A minibinder against a Staphylococcus N-acetyltransferase

The binder covered a patch of the N-acetyltransferase made up of a short helix, the loop after it and a neighbouring turn between strands. This surface was mostly polar, with charged and amide side chains around a leucine and a tyrosine. The 66-residue binder faced it with two helices. All structures and outcomes here were computed, and every statement about binding rests on prediction rather than measurement.

Target sequence: MNIKLVNTFDDRDLDSIYKTYHSVGWMNHNKDNIRSILKNSTHVVFALHNDKVIGVGRALSDGVFNAAIYDVIVRPEYQNLKIGSRIVNDLLEQIGDVSCIHLISTSGKLDFYRKLGFSKLKTGMAIYQSEKLKIEYTES

Starting binder sequence: GILSFDEFVDIKKEKLDAVEDEEEKERMEQIMLNVIDIRDALDENNPTIEIEVELGGKTYRVRLEQ

Predicted structure:
């Protein structure tokens, strides 16, 4: 077991985190944006291998009723090694007892999240400012 | 032929999806971590290496680069 989870954002890891976002094709995430979203998240988790960040997860929680999970990312070579599930379970533990924890899954990940206890939403609604994302994730 | 690292990652994902035995899955997962460790140990003096990796009863030749 050479993979460690940490729950704090350290600016010294920013370059490695950036590479992790880009490793899965999230090319619009520059370092300034990544720093901003991590600092604005109530909970973060990073998976490290040999001091390199190879997995990321973050959440926004009000601490009482609702939380949302975002940006569950694992570098491709580390995928299917149970790291994604460790990241999500760590976030669920950090969030604790709220009424609802939700997310919008990327394509092809529904079974992954179902195995972690999530159910598909019946009434999700979103505004996407990007037409590409609107087409990809909504019925229109 | 000789696979790139990315090609081997794709094969690993397919093999892991097909395996139901948990002990065999754990062995394949450890093999992948070992391959990653070998790649990460490369440096300026040894920027590439070719290795043979047995995965799911089949042997692959894989080119690793830093």

Each variant carried one binder mutation and was compared with the parent sequence, meaning the best design up to that point.

I36M changed a residue on the binder's second helix that rested against target E77 and Y78. The variant underperformed in silico, and no reliable pose emerged. A flexible methionine may have filled this spot less well than the compact, branched isoleucine.

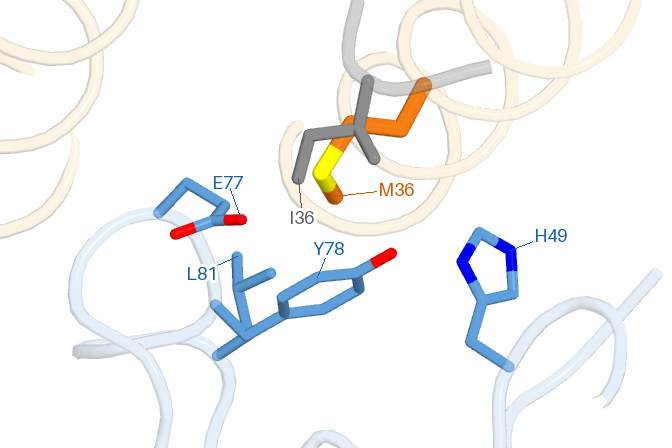
I36M near target E77 and Y78, with the old side chain gray, the new one orange and target residues blue. The close-ups each come from a single predicted structure, whose polar contacts are dashed; only those that persist from model to model count as bonds in the text.

L33Q, a turn earlier on that helix, replaced a leucine that lay against target L81. It underperformed by a wide margin in silico. The binder could not be placed with confidence, probably because a polar amide made a poor partner for leucine.

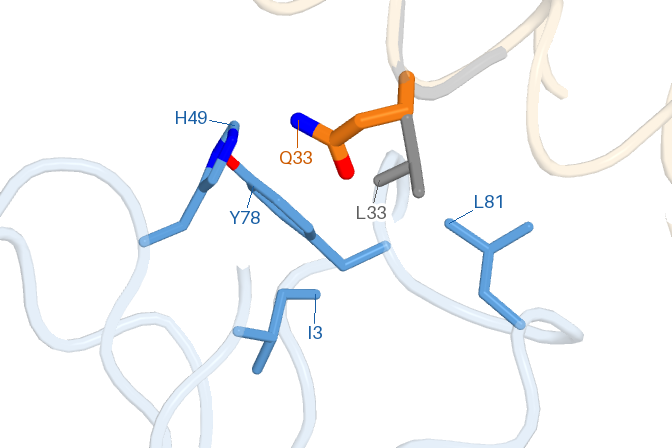
L33Q overlaid on the parent pose, near target Y78 and L81.

On the first helix, K12Y replaced a lysine that hydrogen-bonded to the backbone of target Q79. This variant matched the parent sequence in silico and was not kept. The tyrosine only grazed target Q79, N80 and L81, while binder K13 gained a hydrogen bond to the backbone of target P76. The gain and loss may have cancelled.

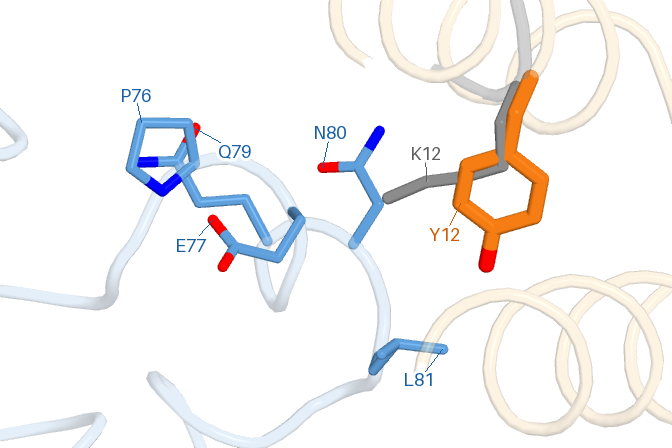
K12Y beside target Q79, N80 and L81.

L16Y altered a first-helix leucine that sat against target N80. It outperformed in silico and became the parent sequence. The tyrosine still lay on N80, binder K12 gained a hydrogen bond to the N80 backbone, and binder D40 gained one to target N50, although binder D17 lost its bond to N80. A partly polar side chain probably suited the asparagine better than leucine had.

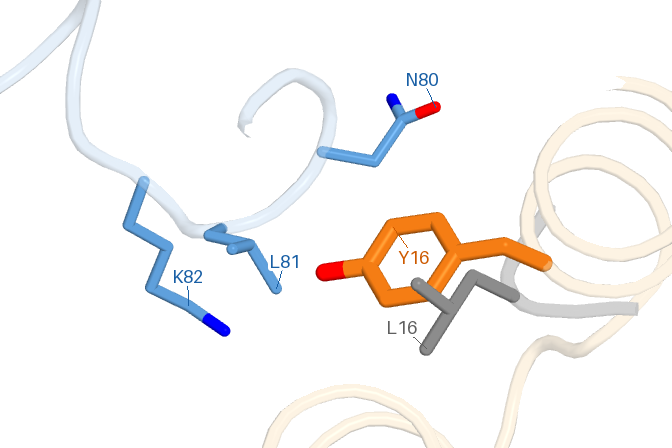
L16Y beside target N80, L81 and K82.

K13V shortened a first-helix lysine that ran along target P76 and Q79 and hydrogen-bonded to Q79. In silico, it underperformed the parent sequence. Valine made only a glancing contact with target N80, and binder K12 lost its bond to the N80 backbone. The position seemed to need lysine's reach and hydrogen-bonding tip.

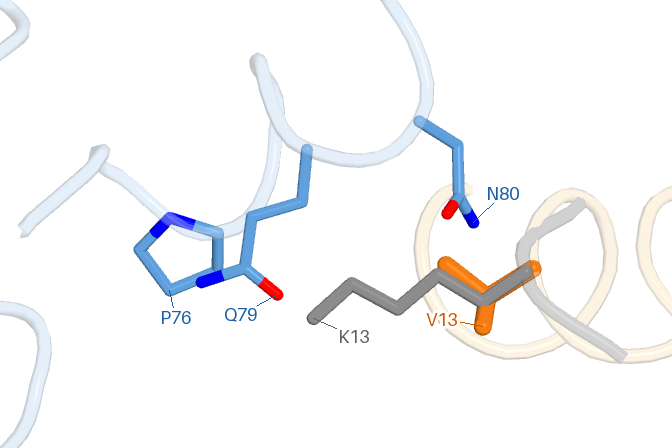
K13V near target P76, Q79 and N80.

K12Y was then made alongside Y16, in a background where the lysine hydrogen-bonded to the backbones of target Q79 and N80. The variant strongly outperformed in silico and took over as the parent sequence. Y12 bonded to the N80 backbone and nestled against N80 and L81. Binder K13 added a hydrogen bond to the target P76 backbone, along with packing on N80 and a bond to it from its own backbone. Since the same mutation had been neutral with L16, Y16 probably helped position the helix so that the ring could settle in.

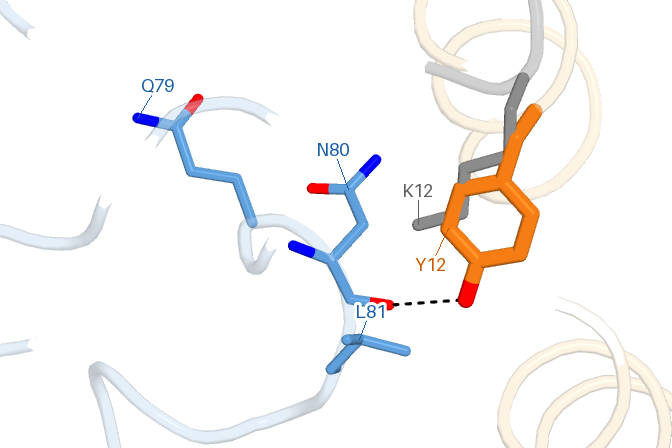
K12Y in the Y16 background, beside target Q79, N80 and L81.

K58E reversed a charge on the binder's second strand, where the lysine had no lasting contact with the target. Performance in silico was essentially unchanged, and the parent sequence stayed. The glutamate also made no steady contact, so the site was probably too remote to matter.

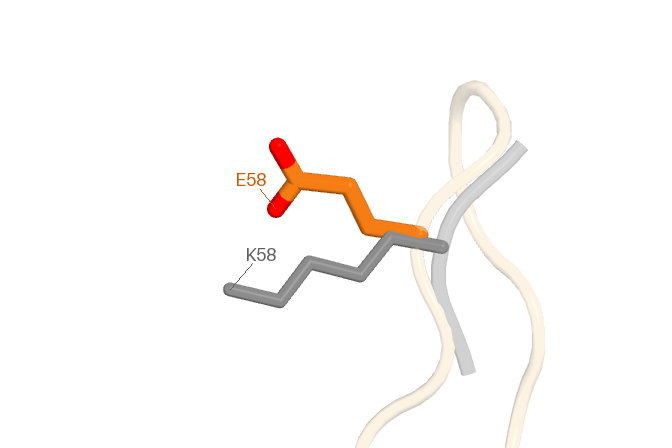
K58E, with no target residue close enough to be drawn.

Y16T removed the ring that lay on target N80. The variant came out level with the parent sequence in silico and was not adopted. Threonine hydrogen-bonded to N80, while binder Y12 and M32 lost their packing on target L81. The new bond may have offset those losses, which suggested that a ring at position 16 was dispensable once Y12 was present.

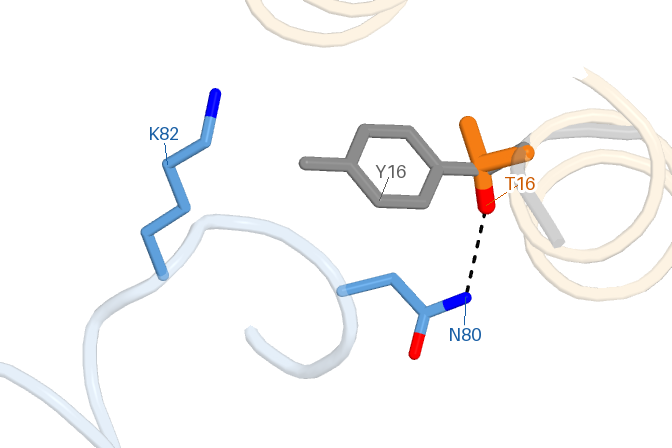
Y16T near target N80 and K82.

E29R changed a second-helix glutamate that touched target L81 and K82 and formed a salt bridge with K82. It underperformed heavily in silico, leaving no dependable pose. The likely cause was the exchange of an attraction to K82 for repulsion between positive charges.

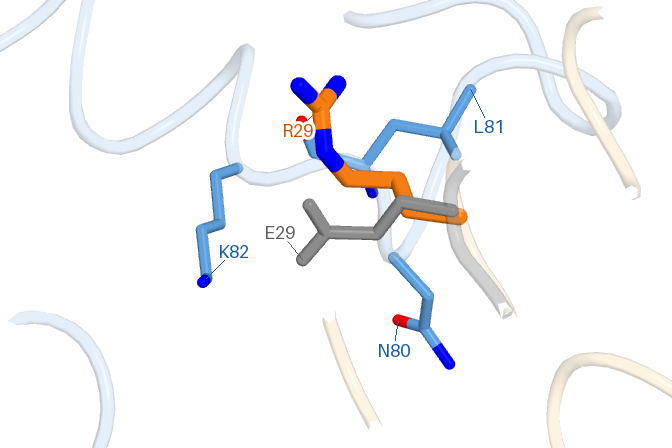
E29R overlaid on the parent pose, near target L81 and K82.

Further along that helix, D40P replaced an aspartate with a hydrogen bond to target N50 and a salt bridge to target K52. This variant greatly underperformed in silico. Its placement on the target was uncertain. Proline could supply neither interaction and, lacking a backbone NH, may also have distorted the helix.

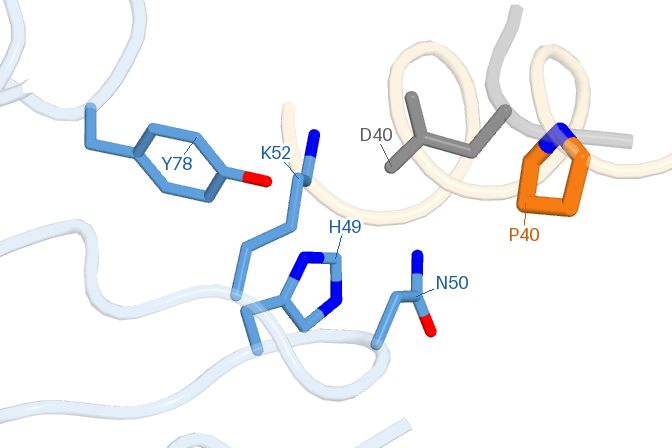
D40P overlaid on the parent pose, near target N50 and K52.

L33N put a short amide in place of the binder leucine resting on target L81. The variant markedly underperformed in silico and gave no trustworthy pose. Together with the glutamine result, this pointed to a need for a hydrophobic side chain here.

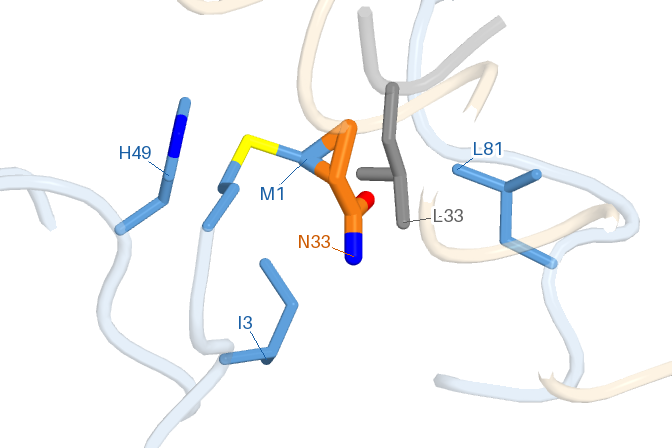
L33N near target H49 and L81.

Y12Q replaced the tyrosine that bonded to the target N80 backbone and lay against N80 and L81. In silico, it underperformed the parent sequence by a long way. Glutamine merely brushed N80. Although able to hydrogen-bond, it apparently lacked the reach of the earlier lysine and the broad packing face of tyrosine.

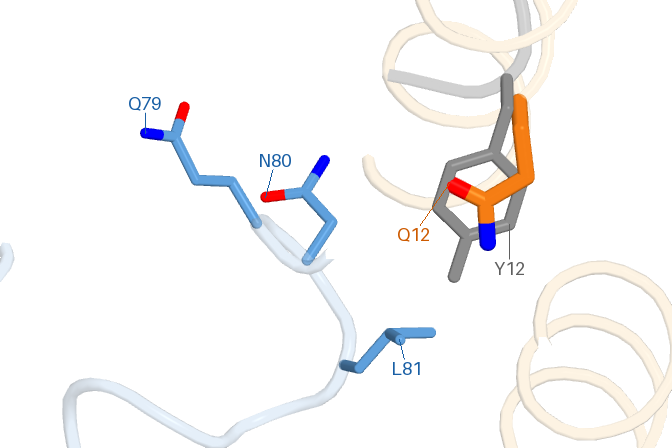
Y12Q beside target Q79, N80 and L81.

K13Y changed the lysine that now touched target P76, Q79 and N80 and hydrogen-bonded to each. It sharply underperformed in silico, and the binding pose was unresolved. As with valine, the side chain probably could not reproduce lysine's flexible reach and charged hydrogen-bond donor.

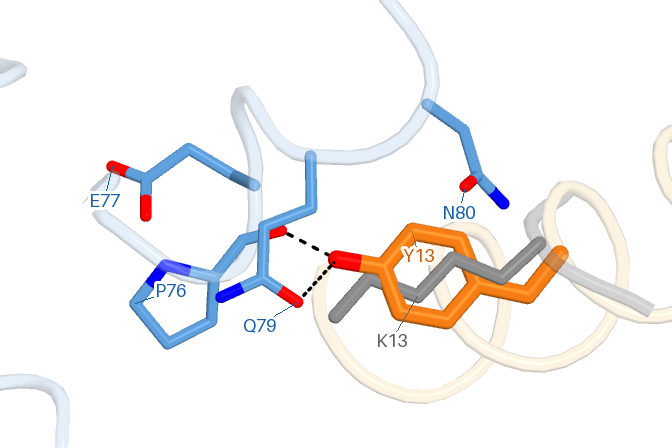
K13Y near target P76, Q79 and N80.

D37M replaced a second-helix aspartate that hydrogen-bonded to target H49 and N50. The variant underperformed in silico. Methionine found no stable contact with the target, so it seemed to give up the polar interactions without adding useful packing.

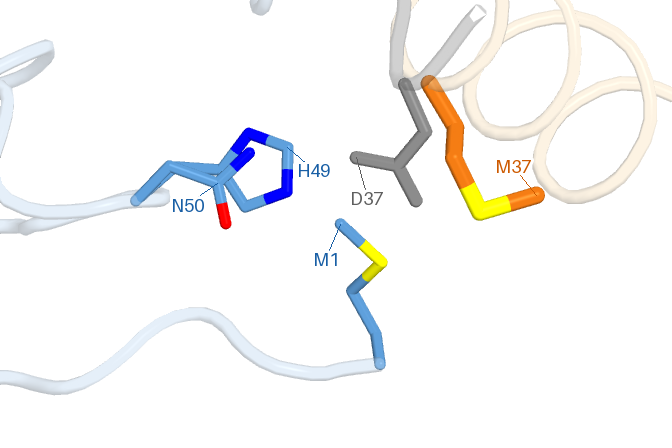
D37M near target H49 and N50.

D40T put a neutral side chain in place of the aspartate that engaged target N50 and K52. It underperformed the parent sequence in silico. Threonine kept a hydrogen bond to N50 but had no salt bridge. Binder I36 lost its contact with target E77, and binder D37 its bond to N50. Binder R39 no longer sat near the like charge of K52, but that relief was evidently insufficient. Both substitutions at position 40 were consistent with a preference for negative charge.

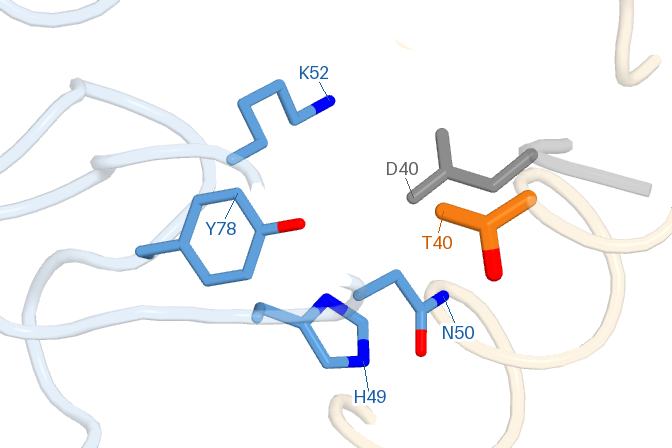
D40T beside target N50 and K52.

M32I changed a second-helix methionine that leaned on target L81. This variant underperformed in silico. Isoleucine still touched L81, but binder Y12 no longer did. The stiffer, branched side chain may have disturbed how the binder residues fitted together around that leucine.

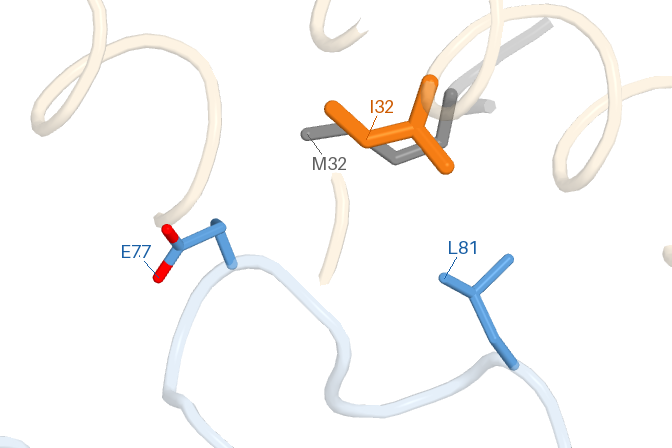
M32I near target E77 and L81.

The best design overall was K12Y/L16Y, which far outperformed the starting binder in silico and had a confidently predicted interface.

Final binder sequence: GILSFDEFVDIYKEKYDAVEDEEEKERMEQIMLNVIDIRDALDENNPTIEIEVELGGKTYRVRLEQ

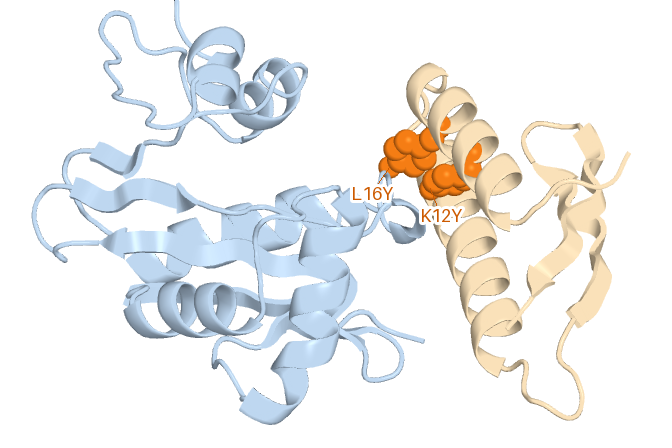
The whole final complex, with the target pale blue, the binder pale orange and the side chains of K12Y/L16Y as orange spheres.

The predictions favored a binder that enclosed target L81 with hydrophobic groups and met the surrounding residues with matching polar ones. Binder L33, M32 and Y12 carried the L81 contact, and I36 covered target E77 and Y78. Shape appeared to matter too, since exchanging methionine and isoleucine at either 32 or 36 lowered predicted binding. On the first helix, the preferred arrangement was tyrosine at 12, a long, flexible lysine at 13 reaching target P76 and Q79, and tyrosine or threonine at 16 beside target N80. The benefit of Y12 depended on its background, appearing with Y16 but not L16.

On the second helix, the predictions favored acidic side chains: E29 opposite target K82, D37 opposite H49 and N50, and D40 opposite N50 and K52. They argued against amides at binder positions 12 and 33, valine or tyrosine at 13, a positive charge at 29, methionine at 37, and loss of the charge at 40, especially to proline.